# Reading an antibody interface change by change: NapD

The target is the chaperone NapD from Lysobacter.

Target sequence: MTAVAANAELHIASFVVQHRPEAALAMTAKIRESGDMELARAGEFRSIVLCECENQYAILDRIDALRAVPGVLNVALVYHHAEPREALKSPMPVAPALDANDHGVAP

Starting antibody Fv, heavy chain then light chain, each numbered sequentially as shown: VH: QVHLEESGGGLVKPGGSLRLSCVASGFTYPGGGMSWIRQAPGKGLEWLSYIQLIFGIISNADSMKGRFTISRDNARSSLYLQVHSLRVEDTAVYYCARRTFKTPDGPSIRYHWGQGTLVTVSS VL: QSALTQPPSASGTPGQRVTISCSGSSSNVGIVLVHWYQQLPGTAPKLLIYSYNKRPSGVPDRFSGSRSGTSASLAISGLRSEDEADYYCAAEGYKDSPMVFGTGTKVTVL

The predicted pose of the binder on its target:
């Protein structure tokens, strides 16, 4: 890592993943192996994936990795927040005002 | 260092209710989630409930559905478990655990655990 | 939720190698990540091995993990008296169950 980039910011993102039902297993395995993604909501055709990465390029790499899973049809970045690491001494951030089971927004 | 401290345990009669609390400090990463996990005396570990801290997405074990309600207060770095209709079989040490997305060792999902709070359900 | 099966106990003398198996009836091990926790008496579980075979900082290299087909294993080489504890495997569940724990193994140092 470059010392400045890796220590400067924390990137939090969510993806809406559209997929065939048979892709769910391979998609879930990819998410768990990454170490920085979480399957937040597993649907039959649409799932919500969360990502906590060191920079925006890592987010793009994770999107590309999910798109490469056979049966994944689309991966849309629907939330992205970058936070200085010094702010991690503050209380936990508050998410946008969405209901607990709906992190999808347009497209 | 992540530090977690549970409280709210104690002696309660069958059919009663308790509210367990967990206060978290020392976070290096704001994302991820928290779980409640329990361990009955002389028994193994049982996952109960999980809440993702930023988005509030909740998962509950099937066996505990309808009796447990997980919630959080991010401004106070606190996690709660409301437990209803307690049974003798619910006697256990209740742990809160913090699941993080990333560590200095590389990409990994980790659980940091509190010391636990004892709930005893007895007549 | 299903439990992962572990032997209830294992034992050895100081310096020996002890292994602990972890298997599921539905074979969850083949498609999920398996972790290992050490629980010393009267304490909370501590992460020992993650993602089958990776060791967090601060865990001695005498602890190792492996995967063979649908089973996972924990090995303790150079057994020491401080290794006497309960050991649990855990799998990150598919879909709605973030974690499934094994039945636990008590390791005794003779």
């Amino acid at each position: 890592m470059t010392a400045v980039a890796a220590n400067a910011e924390l990137h939090i993102a969510s993806f809406v993943v559209q997929h065939r039902p048979e892709a769910a297993l391979a998609m879930t395995a990819k998410i768990r192996e990454s170490g920085d993604m979480e399957l937040a909501r597993a649907g039959e055709f649409r799932s919500i994936v969360l990502c906590e990465c060191e920079n925006q390029y890592a987010i793009l790499d994770r999107i590309d990795a999910l798109r490469a899973v056979p049966g994944v049809l689309n991966v849309a970045l629907v939330y992205h927040h970058a936070e200085p690491r010094e702010a991690l001494k503050s209380p936990m951030p508050v998410a946008p005002a969405l209901d607990a089971n709906d992190h999808g927004v347009a497209p | 260092q992540v530090h977690l401290e549970e409280s709210g345990g104690g002696l309660v009669k069958p059919g009663g209710s308790l509210r367990l609390s967990c206060v978290a400090s020392g976070f290096t990463y704001p994302g991820g989630g928290m779980s409640w996990i329990r361990q009955a005396p002389g028994k193994g570990l049982e996952w109960l409930s999980y809440i993702q801290l930023i988005f509030g997405i909740i998962s509950n074990a099937d066996s505990m559905k309808g009796r447990f309600t997980i919630s959080r207060d991010n401004a106070r770095s606190s996690l709660y478990l409301q437990v209803h209709s307690l049974r003798v079989e619910d006697t256990a040490v209740y742990y809160c655990a913090r699941r993080t997305f990333k560590t200095p060792d590389g990409p990994s999902i980790r659980y940091h655990w509190g010391q636990g709070t004892l709930v005893t359900v007895s007549s | 939720q299903s439990a992962l099966t572990q032997p209830p106990s294992a034992s050895g003398t100081p310096g020996q190698r002890v292994t602990i198996s972890c298997s599921g009836s539905s074979s969850n091990v083949g498609i999920v990540l398996v972790h290992w926790y050490q629980q010393l008496p009267g304490t909370a579980p501590k992460l020992l091995i993650y993602s089958y075979n990776k060791r967090p900082s601060g865990v001695p290299d005498r602890f190792s993990g492996s995967r063979s087909g649908t089973s996972a294993s924990l090995a303790i080489s150079g057994l020491r008296s401080e290794d006497e504890a309960d050991y649990y495997c855990a799998a990150e569940g598919y879909k709605d169950s973030p974690m499934v724990f094994g039945t636990g193994t008590k390791v005794t140092v003779l």

Every structure here is a computer model, and every verdict on binding is read from those models, not from a laboratory measurement.

## Heavy-chain F55D

The first candidate replaces F55, in CDR-H2 of the heavy chain, with aspartate. Predicted binding is much weaker, and the template is unchanged. In the template, the F55 ring rests against target S14, L50, Y79 and A95. The candidate's model does not place D55 reliably, so its new contacts cannot be read. A likely reason for the loss is that a small, charged side chain is a poor substitute for a large nonpolar ring among mostly nonpolar neighbours.

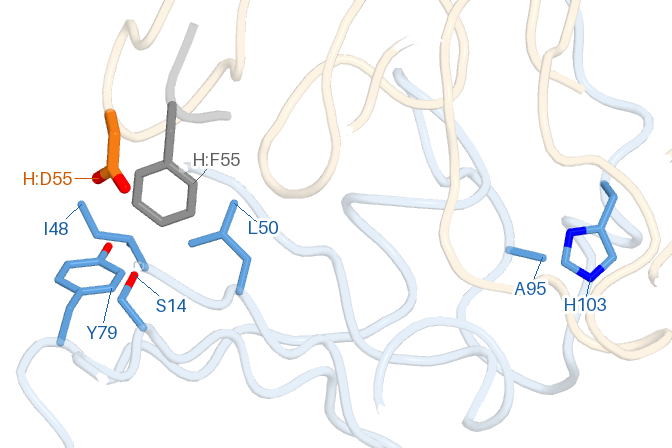
Close-up of heavy-chain F55D with target S14, I48, L50, Y79, A95 and H103; the old side chain is gray, the new one orange and the target's residues blue. In every panel, a dashed line is a polar contact in that particular model; only those that persist from model to model count as bonds in the text.

## Heavy-chain Y50R / light-chain E92D

This candidate pairs a CDR-H2 change, heavy-chain Y50R, with a CDR-L3 change, light-chain E92D. Together they are disfavored by the calculation, so neither is kept. Heavy-chain Y50 touches target E38 and hydrogen-bonds to it, while light-chain E92 forms a salt bridge with target R32. Neither new residue is placed with confidence. R50 could in principle attract E38, and D92 keeps the negative charge but is shorter than glutamate. The contacts do not show which change does the harm.

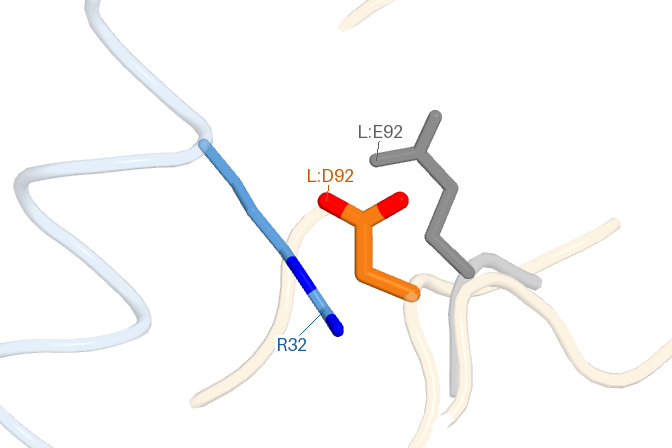
Close-up of light-chain E92D with target R32.

## Light-chain L33I / light-chain E92I

Both changes are in the light chain: L33I in CDR-L1 and E92I in CDR-L3. The pair is predicted to destabilize the complex, and the template stands. Before the changes, L33 and E92 both lie against target R32, and E92 adds a salt bridge. The candidate's contacts are not reliably modelled. Isoleucine at 92 has no charge to offer R32, which may explain part of the result, but L33I is not tested alone and its share is unknown.

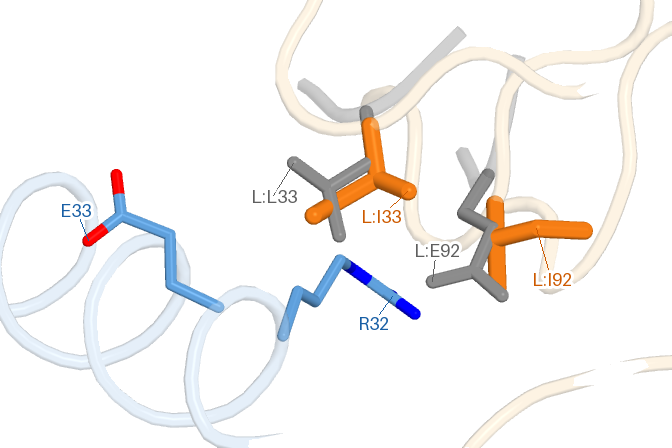
Close-up of light-chain E92I and L33I, laid onto the earlier design's pose, with target R32 and E33.

## Heavy-chain Y50H

Here Y50 in CDR-H2 becomes histidine, a smaller aromatic residue that is still polar. Predicted binding is essentially unchanged, and the change is not adopted. H50 keeps the hydrogen bond to target E38 but loses the broader contact that Y50 makes with it. The modelled pose also shifts: heavy-chain R99 loses its salt bridge with E38, and I54 loses a backbone hydrogen bond with target A95. The retained hydrogen bond may help to offset these losses.

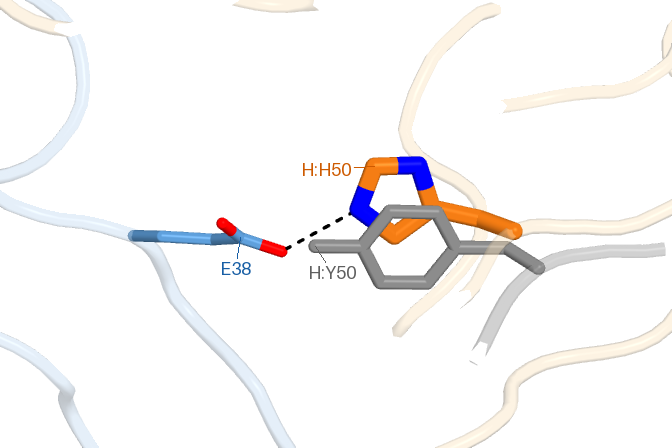
Close-up of heavy-chain Y50H with target E38.

## Heavy-chain L53I

L53 sits in CDR-H2, and this candidate swaps it for isoleucine, a side chain of the same size and similar greasiness. The calculation sees no real difference, so L53 stays. Neither residue makes a steady contact with the target in these models. With so little at stake in the interface, a conservative swap would be expected to matter little.

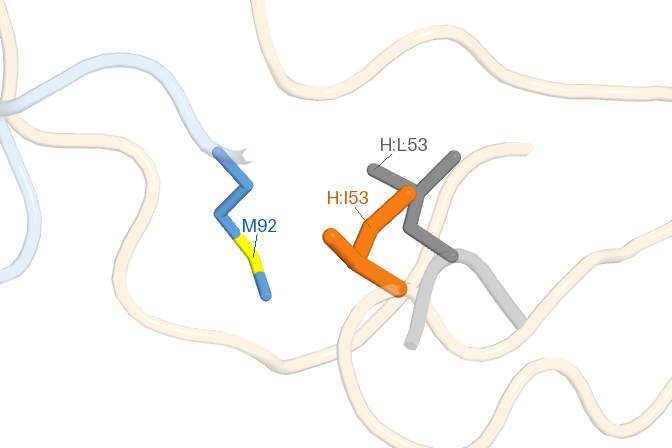
Close-up of heavy-chain L53I with target M92.

## Heavy-chain S108P

This change puts proline in place of S108, in CDR-H3. The candidate is predicted to bind about as well as the template, which is retained. S108 has only a marginal contact with target G35, and P108 has no steady one. Elsewhere, heavy-chain Y29 gains contact with target L88, while I54 loses its backbone hydrogen bond with A95. The position appears to lie at the margin of the interface, which fits the flat result.

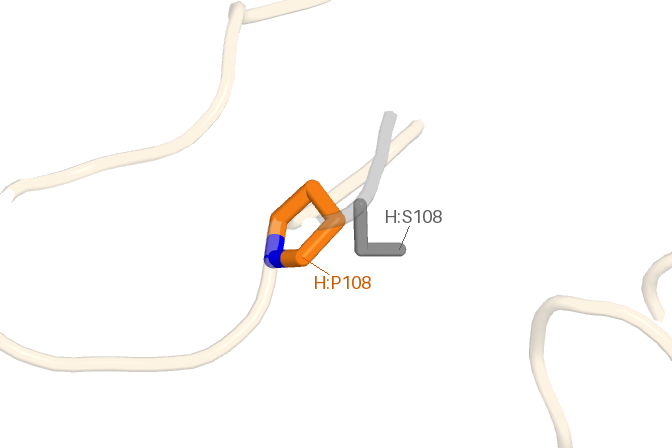
Close-up of heavy-chain S108P, with the old binder laid onto the new pose; no target residue is close enough to be drawn.

## Heavy-chain Y29R

Y29, in CDR-H1, is changed to arginine. Predicted binding is stronger, and Y29R joins the template. The old tyrosine only grazes target L88 and M92. R29 instead lies against target L10 and E52 and forms a salt bridge with E54. Nearby heavy-chain residues gain contacts too: P30 with E52, F101 with M37, and K102 with G35. The simplest inference is that a positive charge suits this acidic patch of the target.

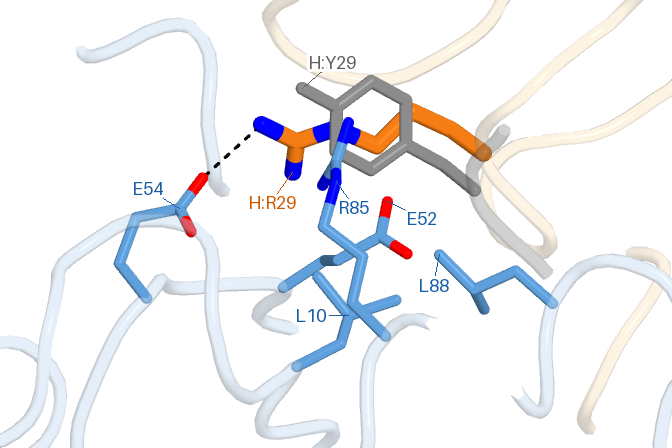
Close-up of heavy-chain Y29R with target L10, E52, E54, R85 and L88.

## Heavy-chain I58Y

Working from the template that now carries Y29R, this candidate changes I58 in CDR-H2 to tyrosine. The calculation rates the two about equally, and I58 is kept. In both models residue 58 gives a hydrogen bond from its backbone to target R41, a contact that does not depend directly on the side chain. The pose shifts, however, and neighbouring I57 loses its contact with target A40. The larger aromatic ring brings no clear new contact of its own.

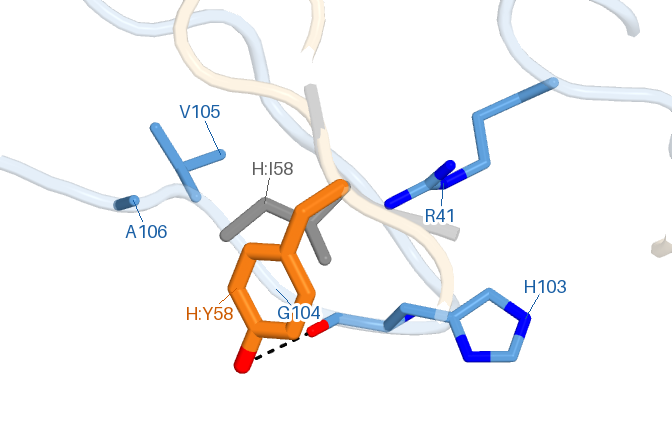
Close-up of heavy-chain I58Y with target R41, H103, G104, V105 and A106.

## Heavy-chain G31L / heavy-chain F55N

Two heavy-chain changes arrive together: G31L in CDR-H1 and F55N in CDR-H2. Predicted binding is weaker, and the template does not change. L31 keeps the backbone hydrogen bond to target E52 and adds contact with L50, C51 and E52. N55, by contrast, retains only L98 from a set that included I12, S14, L50, Y79 and A95. Heavy-chain Q52 also gains hydrogen bonds to the backbone of target L39 and A40. The lost nonpolar contact at 55 may outweigh these gains, though the pair is not separated.

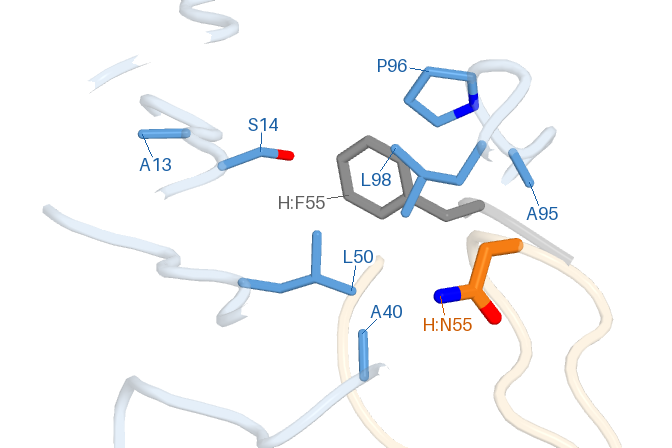
Close-up of heavy-chain F55N with target A13, S14, A40, L50, A95, P96 and L98.

## Heavy-chain F55Y

Tyrosine replaces F55 in CDR-H2, keeping the ring and adding a hydroxyl. The calculation disfavors it, and F55 remains. Y55 gains a hydrogen bond to target S14 and stays against L50, A95 and L98, but it loses its contacts with I12 and Y79. Away from the change, light-chain E92 loses a backbone hydrogen bond to target R32. One reading is that the added polar group does not repay the nonpolar contact it costs.

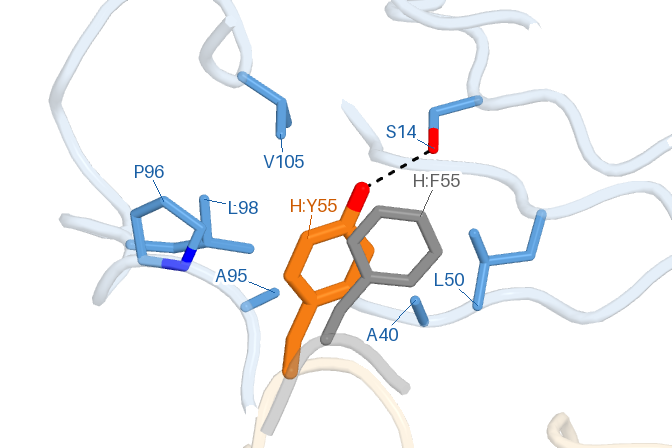
Close-up of heavy-chain F55Y with target S14, A40, L50, A95, P96, L98 and V105.

## Heavy-chain I57F / light-chain Y94F

This candidate combines heavy-chain I57F in CDR-H2 with light-chain Y94F in CDR-L3. The pair is predicted to stabilize the complex, and both changes enter the template beside Y29R. I57 touches target A40 and R41; F57 keeps both and reaches I48 and L50. Y94 gives up a hydrogen bond to the backbone of target G43 and its contacts with A24, L39 and A42, while F94 rests on L25. The wider nonpolar contact of F57 is a plausible source of the gain, but the two changes are never tested apart.

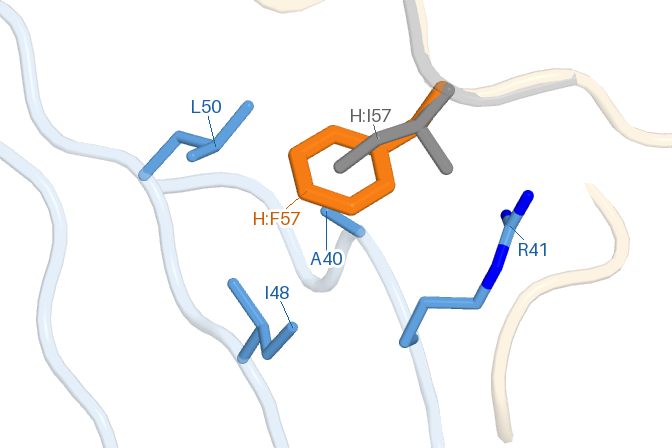
Close-up of heavy-chain I57F, with the old binder laid onto the new pose, and target A40, R41, I48 and L50.

## Heavy-chain F55M

F55 in CDR-H2 now becomes methionine, which is nonpolar and flexible but not aromatic. Predicted binding is weaker, so the template keeps its phenylalanine. M55 touches target L50 and L98 but loses I12, S14 and Y79. Its neighbours rearrange: I54 loses I12 and F57 loses L50, while P30 gains I12 and Q52 gains a hydrogen bond to E38. Greasiness alone seems not to be enough here; the broad ring probably matters as well.

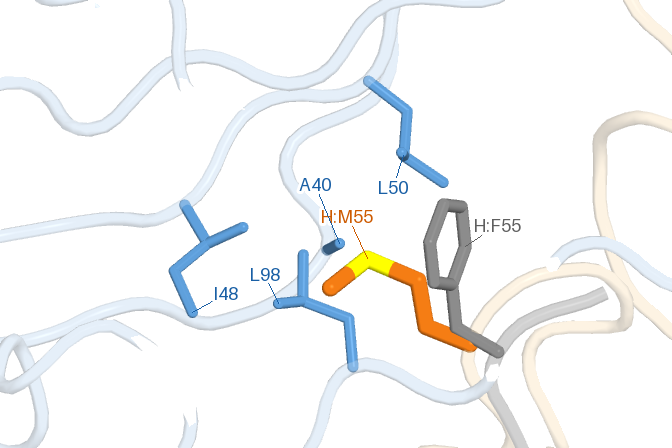
Close-up of heavy-chain F55M, with the old binder laid onto the new pose, and target A40, I48, L50 and L98.

## Heavy-chain Y50F

This change removes only the hydroxyl of Y50 in CDR-H2. It is predicted to destabilize the complex, and Y50 is retained. Tyrosine both touches target E38 and hydrogen-bonds to it; F50 has no hydrogen bond and only a slight contact. Light-chain K95 also loses its backbone hydrogen bond to target R32. A likely reason is that a purely nonpolar ring leaves the charged E38 without a polar partner at this position.

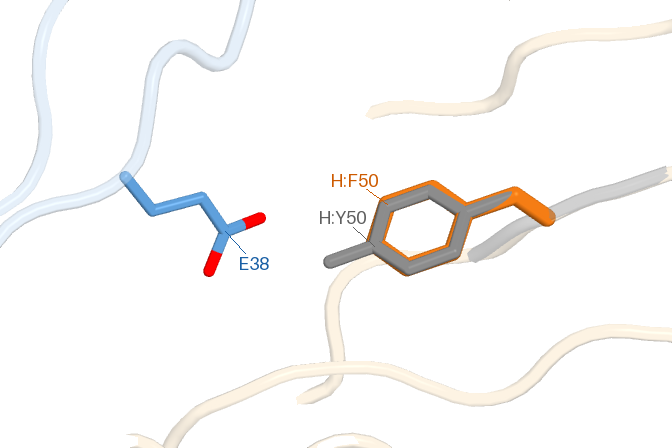
Close-up of heavy-chain Y50F, with the old binder laid onto the new pose, and target E38.

## Heavy-chain F101K

F101, in CDR-H3, is exchanged for lysine, trading a ring for a positive charge. Predicted binding is weaker, and the template is unchanged. K101 forms a salt bridge with target E38, but the contacts F101 makes with D36, M37 and E52 disappear. The new charge pairing apparently does not make up for the surface the ring covered.

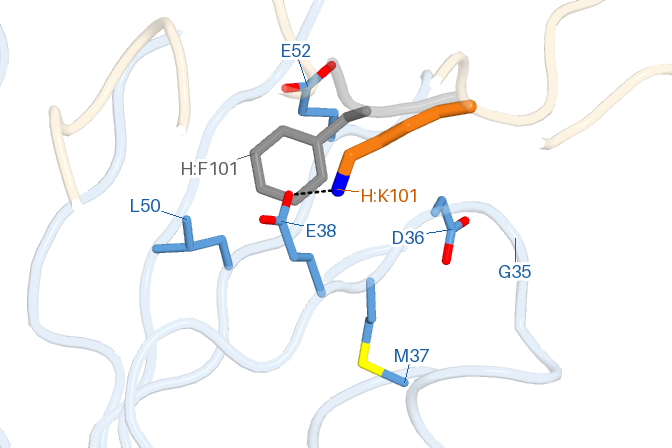
Close-up of heavy-chain F101K with target G35, D36, M37, E38, L50 and E52.

## Heavy-chain P30I / light-chain K95L

The changes here are heavy-chain P30I in CDR-H1 and light-chain K95L in CDR-L3. The calculation strongly disfavors the pair, and neither is carried forward. P30 lies against target L10, whereas I30 has only slight contact with E52 and M92. K95 touches A42 and gives a backbone hydrogen bond to R32; L95 loses that bond and makes only loose contacts. Heavy-chain F57 and light-chain V32 lose contacts as well. Weakened contact at both sites fits the result, but the blame cannot be divided.

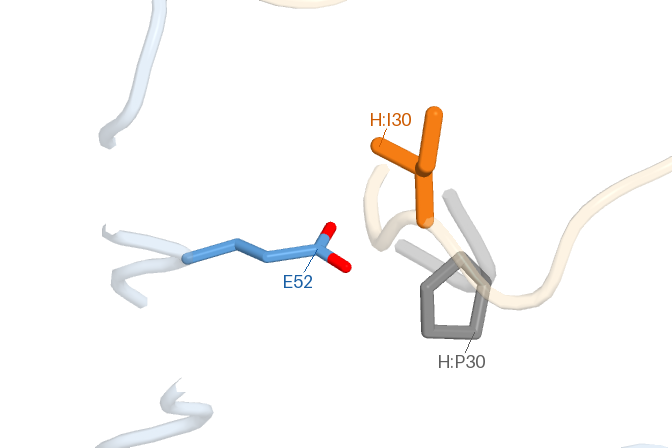
Close-up of heavy-chain P30I, with the old binder laid onto the new pose, and target E52.

## Heavy-chain F101Y

F101 in CDR-H3 becomes tyrosine, so the ring stays and a hydroxyl is added. The candidate is favored by the calculation and becomes the template. Y101 keeps its contacts with target D36, E38 and E52, loses M37, and gains a hydrogen bond to E38. Heavy-chain F57 also picks up target A100. The probable advantage is that tyrosine covers the same surface while offering a polar group to an acidic neighbourhood.

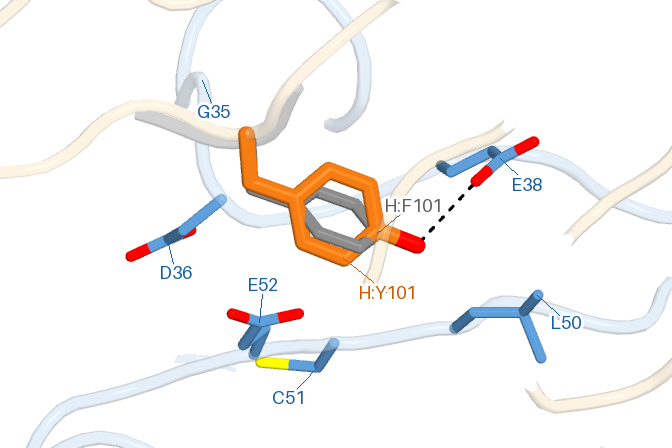
Close-up of heavy-chain F101Y, with the old binder laid onto the new pose, and target G35, D36, E38, L50, C51 and E52.

## The final design

The overall best design carries heavy-chain Y29R, I57F and F101Y and light-chain Y94F. Its predicted binding is far stronger than the starting antibody's, although the modelled interface earns only moderate confidence.

Final antibody Fv, heavy chain then light chain: VH: QVHLEESGGGLVKPGGSLRLSCVASGFTRPGGGMSWIRQAPGKGLEWLSYIQLIFGFISNADSMKGRFTISRDNARSSLYLQVHSLRVEDTAVYYCARRTYKTPDGPSIRYHWGQGTLVTVSS VL: QSALTQPPSASGTPGQRVTISCSGSSSNVGIVLVHWYQQLPGTAPKLLIYSYNKRPSGVPDRFSGSRSGTSASLAISGLRSEDEADYYCAAEGFKDSPMVFGTGTKVTVL

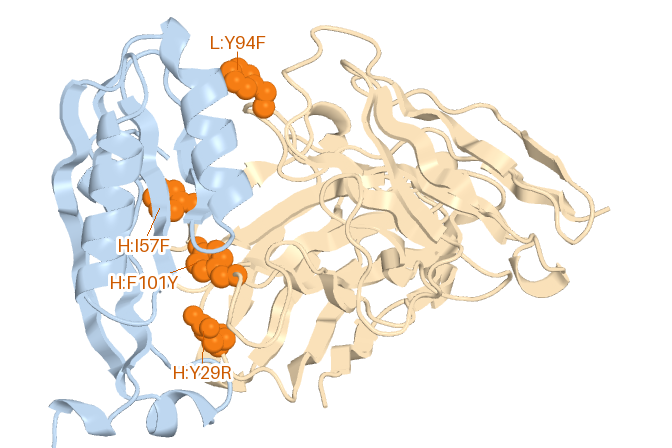
The whole final complex, with the target pale blue, the binder pale orange and the side chains that differ from the start shown as orange spheres.

## What this target wants from a binder

The predictions favor a large nonpolar ring at the centre of the interface. Heavy-chain F55 sits among target I12, L50, Y79 and L98, and aspartate, tyrosine and methionine are each predicted to be worse there. Asparagine also fares worse, though only alongside G31L. Phenylalanine at heavy-chain 57 extends this nonpolar contact over A40, I48 and L50, but its benefit is tied to light-chain Y94F.

Around that centre, the target's acidic residues call for polar or positive partners. At heavy-chain 50, facing E38, the models favor a side chain that can hydrogen-bond: histidine roughly matches tyrosine, while phenylalanine loses ground. Arginine also fares worse, but only together with light-chain E92D. At heavy-chain 101, the preference is for an aromatic ring with a hydroxyl; lysine's charge alone does not suffice. At heavy-chain 29, arginine suits the patch around E52 and E54, though the final model also places it near the like-charged R85.

On the light-chain side, target R32 is the main anchor. Keeping glutamate at position 92 is the cautious choice, since aspartate and isoleucine both appear in weaker candidates, each time with a second change. Heavy-chain P30 and light-chain K95 also deserve caution, because changing them together is predicted to be costly.

Heavy-chain positions 53, 58 and 108 tolerate the single changes tried, with little predicted effect. Overall, the predictions favor keeping the nonpolar centre free of charge and added polarity, matching the acidic rim with polar or positive groups, and not giving up broad contact for a single new bond.